# Mutating a nanobody against a BMC domain protein

The surface covered by the nanobody in this study combined a helix, a neighbouring beta strand and the C-terminal tail of the target, a BMC domain-containing protein from the Terrabacteria group. All structures and binding effects described here were computed, and none was measured.

Target sequence: MKPQQHALGMIETKGVAGLVAAADAAAKTADVRVTLYEKADAGLVTIYVLGEVAAVKASVDAGGEAARQVGQLLATHVIPRPDASLWNMLEKLMPPE

Starting nanobody: QVQLQESGGGLVQAGGSLRLSCAASGRDIILYSIGWFRQAPGKEREFVTAINAVRGSTNYADSVKGRFTISRDNAKNTAYLQMNSLKPEDTAVYYCAGSRLLEPNSEREWPYWGQGTQVTVSS

Folding the sequences together gives this model.
């Protein structure tokens, strides 16, 4: 099961180049699921990274660094134990295991 | 939400070629994994091929490997399925599907679907 230990990582970039670099690095760094979300305006894109907290932290660190090198990194964040309401919002982004 | 529209289906003789298009609207296609599935009459829908979001790595069902090629053109916001050396068993409705997951693993992980385009391969 995944219930107790899924952390949520977020990497926000401006522009597709940063997103591509961040998503690639995050996916390669640890055993995580990566999903992409684009806001309709301003060209802001967000990567959500899910997995065990240590894996998510490592992936977000690597993805953020990659995004800085290629594009405009705006923010990174890791929520080790997201509230249940966040999981409801994110269910469409992440399939069941 | 991304919207997908297939085109390019039709009737073709065995050994021939056909190129399907999957035009994306509403969102940038590079942010989505794009897959092709097909369903022949009386059969369950099956995976054909996919191109993953971002990196564009590809994978193919064994039945089409070497004959089919998936690609995308980010400037046209369109993915393509080039089908060569077509066989009567390739006859099916072909569906384009999309996912926000970087590497979708199963049919359930593809929430966005086009309406399908018919491909008929005659002997």
């Amino acid at each position: 099961m995944k219930p107790q230990q899924h952390a949520l990582g977020m990497i926000e970039t401006k522009g597709v180049a940063g997103l591509v670099a961040a998503a690639d690095a995050a996916a390669k760094t640890a055993d995580v699921r990566v999903t992409l979300y684009e806001k309709a305006d301003a060209g802001l894109v967000t990567i959500y990274v899910l997995g065990e907290v240590a894996a998510v932290k490592a992936s977000v660190d690597a993805g953020g660094e990659a995004a800085r090198q290629v594009g405009q990194l705006l923010a990174t964040h890791v929520i080790p134990r997201p509230d249940a309401s966040l999981w409801n919002m994110l269910e469409k982004l992440m399939p069941p295991e | 939400q991304v919207q997908l529209q297939e085109s390019g289906g039709g009737l073709v003789q065995a050994g021939g070629s056909l190129r399907l298009s999957c035009a994306a609207s509403g969102r940038d296609i590079i942010l989505y994994s794009i897959g092709w599935f097909r369903q022949a009459p009386g059969k369950e829908r099956e995976f054909v091929t996919a191109i993953n979001a971002v990196r564009g790595s590809t994978n193919y069902a064994d039945s089409v490997k070497g004959r089919f090629t998936i690609s995308r053109d980010n400037a046209k916001n369109t993915a393509y399925l080039q089908m060569n050396s077509l066989k009567p068993e390739d006859t099916a409705v072909y569906y384009c599907a999309g996912s926000r997951l970087l590497e979708p693993n199963s049919e359930r992980e593809w929430p966005y679907w086009g309406q399908g385009t018919q491909v008929t391969v005659s002997s």

Residues are numbered sequentially along each chain, without an antibody numbering scheme. Each mutant was compared with the parent sequence, meaning the best design up to that point.

## 1. D28S and R100L

The first mutant changed the nanobody's D28 in CDR1 and R100 in CDR3. Neither had known contacts, because the starting design could not be placed reliably on the target. The pair was predicted to be harmful. The mutant's placement was also uncertain, leaving no structural explanation.

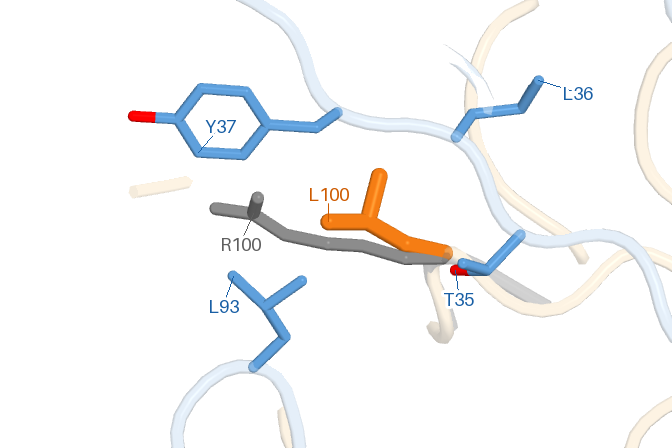
R100L near target T35, L36, Y37 and L93, with the old side chain gray, the new one orange and target residues blue. Here and below, any dashes link polar atoms that lie close in one sampled model; some don't hold up in repeat predictions, and the text doesn't count them.

## 2. P111S

This mutation replaced a proline at the end of CDR3, again with no known contacts. It came out ahead in the prediction, and the mutant became the parent sequence. The nanobody now had a defined binding position, yet S111 made no consistent target contact. The benefit was probably indirect: proline restricts the backbone, and serine may have let the loop settle into a suitable shape.

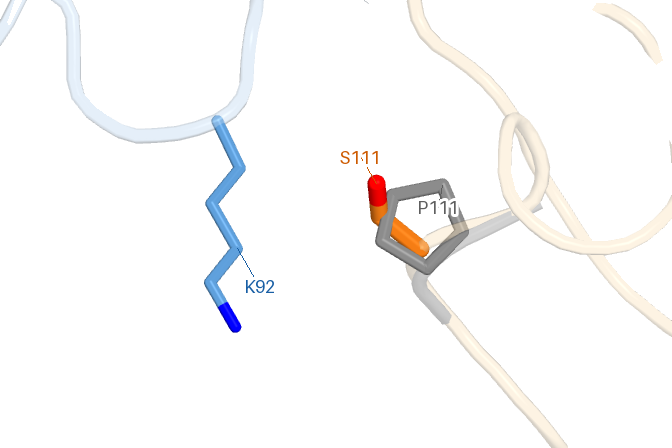
P111S with target K92.

## 3. R100L and E103N

The nanobody's R100 lay against target Y37 and hydrogen-bonded to the backbone of L36, including a main-chain pairing like that between beta strands. E103 bonded through its backbone to target R33. Together the mutations were predicted to destabilize the complex greatly, and no reliable placement remained. Either could have disturbed the alignment of CDR3 along the target strand.

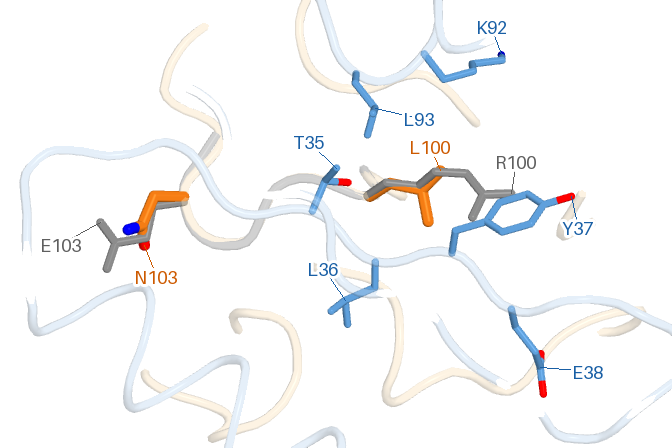
R100L and E103N beside target T35 through E38, K92 and L93.

## 4. P104W and R108Y

In CDR3, P104 only grazed target R33, while R108 rested on target P96 and hydrogen-bonded to the backbone of P96 and E97. The mutant scored far below its parent and had no well-defined binding position. Two large aromatic rings may have crowded the loop, or it may have needed the proline's rigidity.

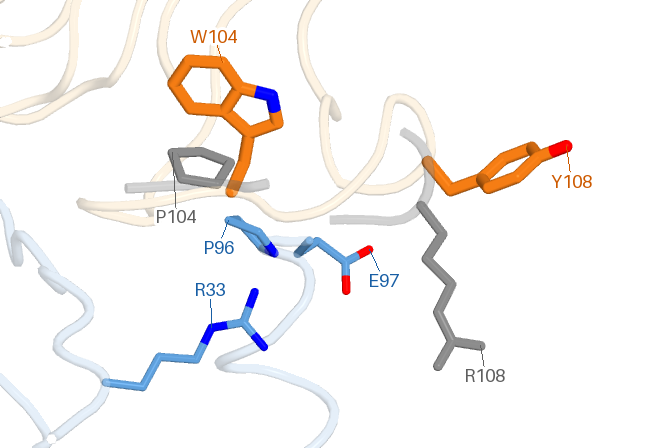
P104W and R108Y near target R33, P96 and E97.

## 5. R55T

R55 in CDR2 lay against D24 on the target helix and formed a salt bridge with it, despite the positive K28 nearby. The mutation was predicted to diminish binding, and the placement became uncertain. Threonine is short and neutral, so the lost charge pair was the likely cost.

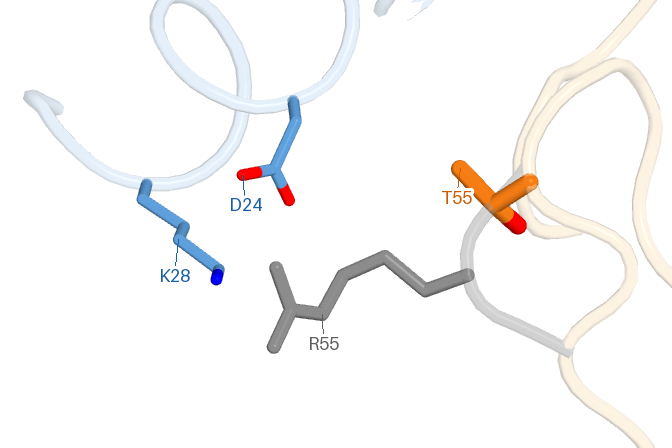
R55T with target D24 and K28.

## 6. R55T and R100L

This mutant changed both the arginine paired with target D24 and the one contacting target L36 and Y37. It came out behind in the prediction, again without a reliable placement. R55T alone had done the same, so this said little about R100L.

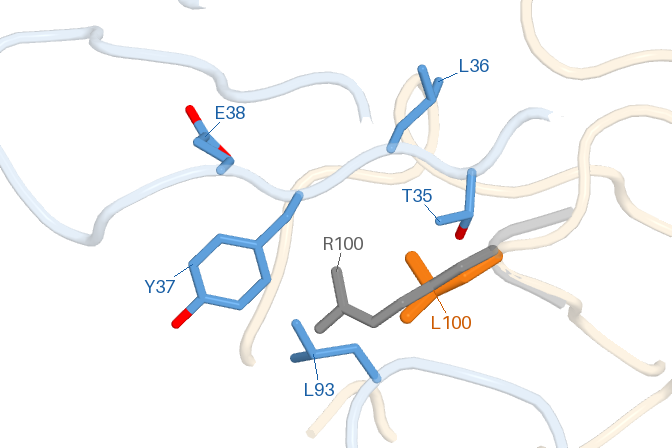
R100L beside target T35 through E38 and L93.

## 7. G26A and R108G

G26 in CDR1 had no regular target contact, whereas R108 reached the tail at target P96 and E97. The pair was predicted to be harmless, scoring about level with the parent sequence, which was retained. A26 stayed clear of the target and G108 just brushed P96. Elsewhere, the nanobody's R55 and L102 lost packing against target D24 and A23, respectively. The bonds to the tail appeared dispensable.

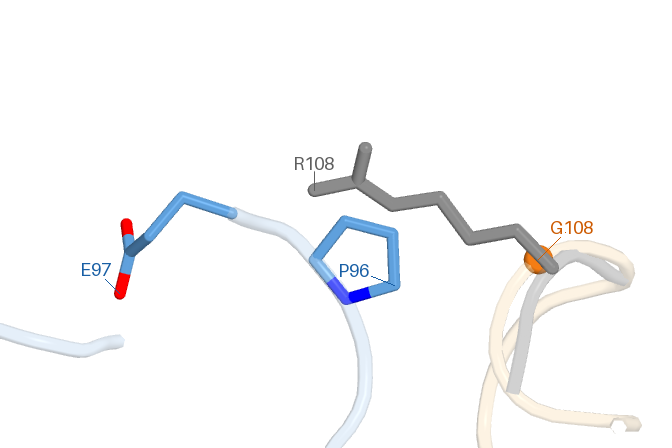
R108G near target P96 and E97.

## 8. D28N and R108H

The nanobody's D28 sat near target E38, a like charge, and R108 bonded to the tail. Predicted binding was essentially unchanged, so the parent sequence stayed. Neither new residue held a contact. This again suggested that position 108 contributed little, and neutralizing position 28 brought no evident gain in this pairing.

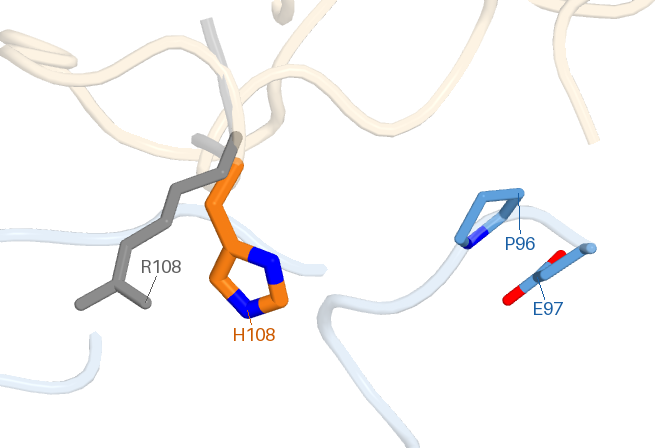
R108H near target P96 and E97.

## 9. D28R and L101Y

D28 still faced target E38, while L101 in CDR3 lay against target R33, T35 and P95. The mutations were predicted to boost binding, and both were carried forward. R28 now rested on E38 and formed a salt bridge, turning repulsion into attraction. Y101 kept R33 and T35, gave up P95 and hydrogen-bonded to the backbone of target L93. Tyrosine plausibly suited a spot offering both packing and a polar partner, but either mutation could have supplied the gain.

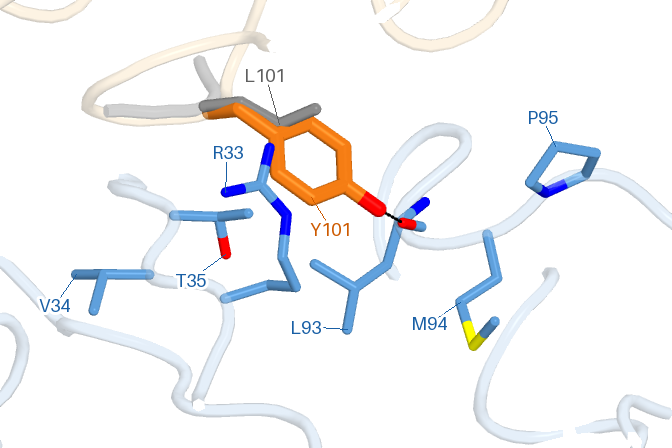
L101Y among target R33 through T35 and L93 through P95.

## 10. R28S and R100L

In the new parent sequence, R28 paired with target E38, and R100 had added a salt bridge with target E91 to its L36 and Y37 contacts. This mutant scored far below the parent and could not be placed reliably. It had removed two positive charges facing acidic residues, and leucine could not reproduce arginine's side-chain hydrogen bonding, both plausible costs.

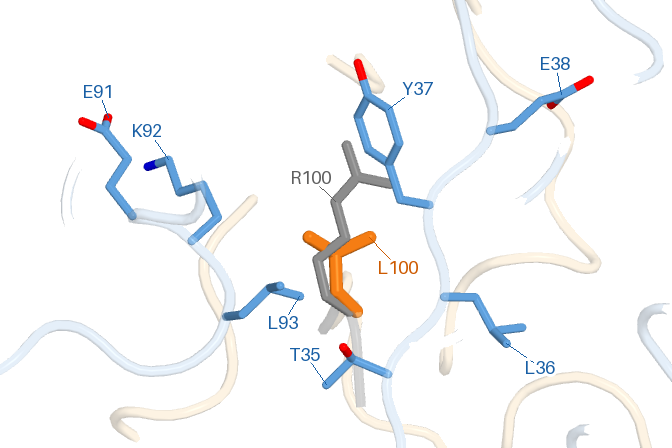
R100L near target T35 through E38 and E91 through L93.

## 11. R27Y and R100F

R27 in CDR1 had no lasting target contact, while R100 engaged target L36, Y37 and E91. The combination was predicted to be very harmful, leaving the binding position undefined. Phenylalanine could in principle stack on Y37 but lacks arginine's polar tip, which may have mattered more. A cost from R27Y could not be excluded.

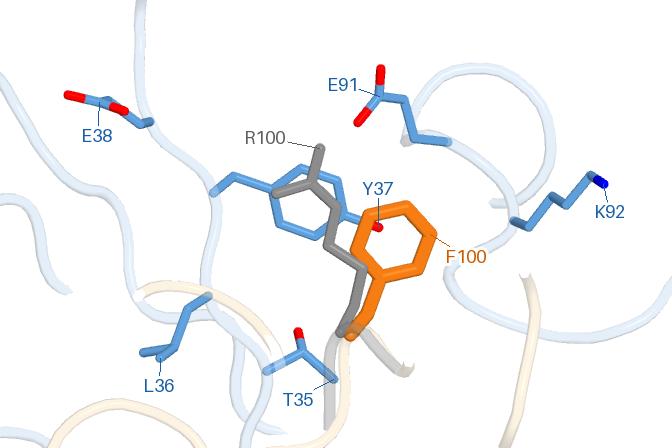
R100F laid onto the parent's pose, near target T35 through E38, E91 and K92.

## 12. L102I and N105R

In CDR3, L102 touched target A23 and V34 and paired with the V34 backbone, while N105 lightly touched target R33. The mutant was predicted to stabilize the complex greatly and became the parent sequence.

I102 kept the backbone bond and now nestled against V34 and L36. Isoleucine branches close to the backbone and favors extended strands, which may have suited this pairing. R105 lay against R33 despite their like charges, as arginines can when their flat ends stack. In CDR2, R55 gained packing on target K28, and V54 lost it on target L19. The two mutations' shares of the gain were not separated.

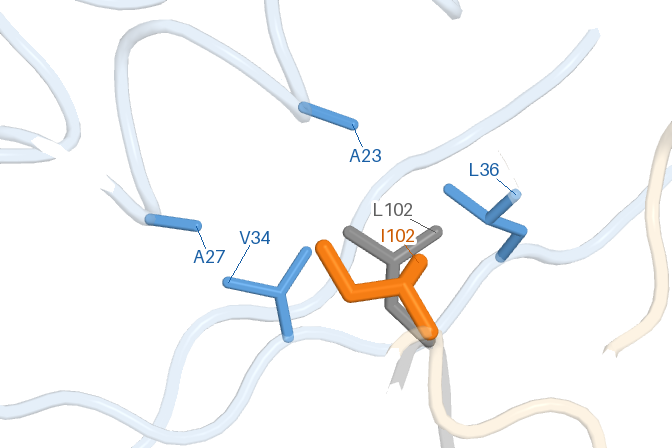
L102I with target A23, A27, V34 and L36.

## 13. R28V and I102L

These mutations replaced the nanobody's salt-bridge partner for target E38 and its isoleucine against target V34 and L36. The mutant came out far behind in the prediction, with no dependable placement. Leucine had supported a defined complex earlier, so its return was probably only part of the explanation.

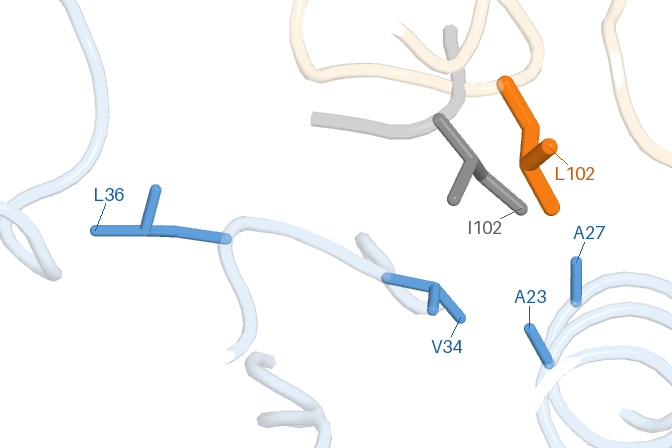
I102L beside target A23, A27, V34 and L36.

## 14. R27F and V54Y

R27 now skimmed target E38 and A40, and V54 in CDR2 lay against target D24. The pair was predicted to diminish binding sharply. F27 held no contact, while Y54 reached target V20, A23 and L36, and R55 lost its packing on target K28. The larger ring may have displaced CDR2 despite touching more residues, though R27F could also have contributed.

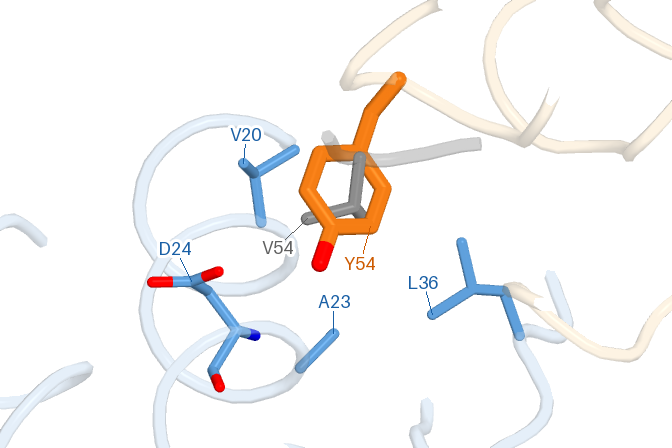
V54Y with target V20, A23, D24 and L36.

## 15. R28D and I102L

Both mutations restored starting residues, replacing the arginine paired with target E38 and the isoleucine on target V34 and L36. The mutant scored below its parent. D28 made no stable contact, L102 kept the backbone bond but packed on A23 and V34, and R55 again lost its packing on target K28. This was consistent with a preference for isoleucine, although the salt bridge had disappeared too.

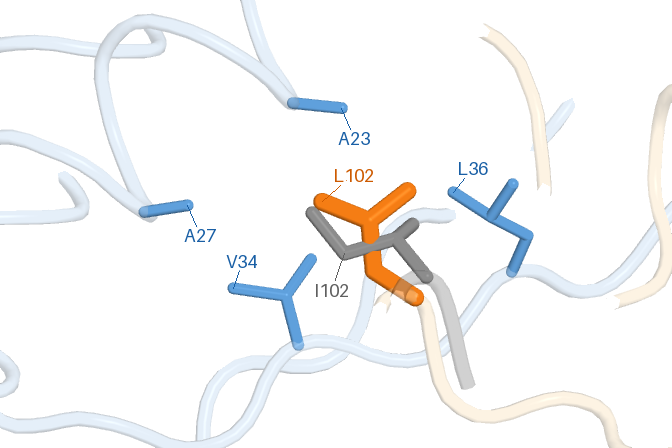
I102L among target A23, A27, V34 and L36.

## 16. R27V and R100D

R27 had only glancing contact with target E38 and A40, whereas R100 bonded to target L36 and rested on Y37. A large destabilization was predicted, and the placement became uncertain. Aspartate is short and negative, probably a poor substitute near the acidic E38. Every mutant lacking R100 had fared worse, though each also carried a second mutation.

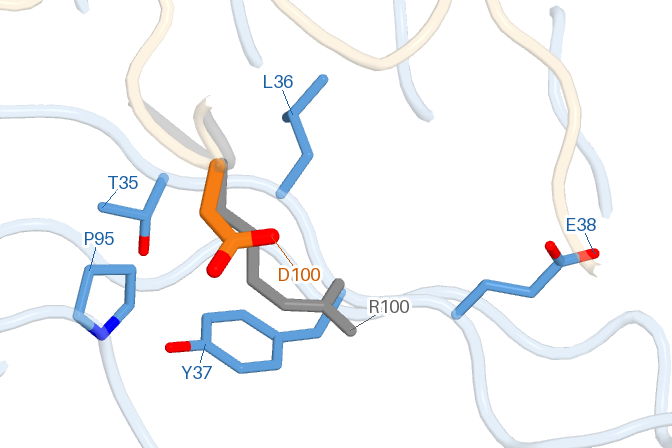
R100D laid onto the parent's pose, near target T35 through E38 and P95.

## 17. R27G and R28S

This mutant replaced both CDR1 arginines: R27, which grazed target E38 and A40, and R28, which formed the salt bridge with E38. The pair was predicted to be harmless, with no clear gain, and was not adopted. G27 and S28 each just brushed E38. The salt bridge therefore seemed optional here, shifting suspicion toward the accompanying CDR3 mutations in mutants 10, 13 and 15.

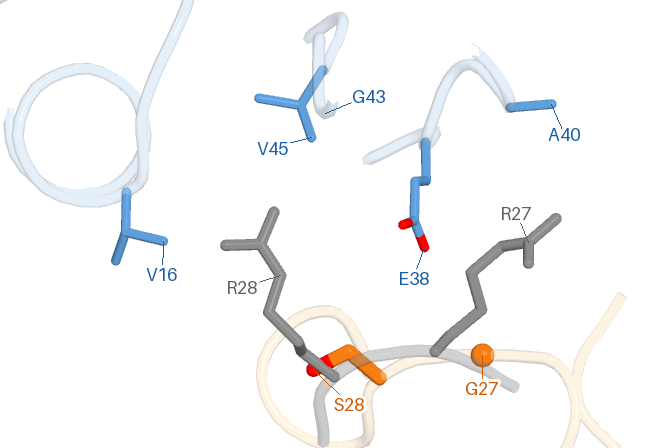
R27G and R28S near target V16, E38, A40, G43 and V45.

## What the target wants from a binder

The best design was mutant 12, which carried P111S, D28R, L101Y, L102I and N105R. It scored far above the start and had a confidently modelled interface.

Final nanobody: QVQLQESGGGLVQAGGSLRLSCAASGRRIILYSIGWFRQAPGKEREFVTAINAVRGSTNYADSVKGRFTISRDNAKNTAYLQMNSLKPEDTAVYYCAGSRYIEPRSEREWSYWGQGTQVTVSS

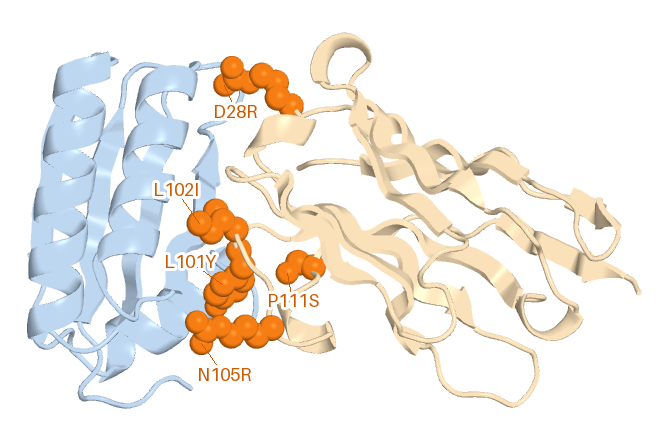
The final complex, with the target pale blue, the nanobody pale orange and side chains that differ from the start as orange spheres.

The predictions favored a CDR3 running alongside target R33 through Y37, with backbone bonds from nanobody positions 100, 102 and 103. They favored a long, positive arginine at 100, a branched hydrophobic isoleucine at 102 against V34 and L36, and serine over proline at 111. The nanobody's Y101, R105 and E109 surrounded target R33, the last through a salt bridge, though their individual value was untested.

On the helix, the predictions favored R55 opposite target D24, with the compact V54 beside it. The periphery looked more tolerant: the nanobody's R28 and L31 met target E38, and R108 met target E97, but each arginine could be replaced in some mutants without a predicted loss.

The predictions argued against removing R55 and, less directly because the mutations came in pairs, against replacing R100, returning to leucine at 102, or placing bulky aromatics at 27, 54 or 104.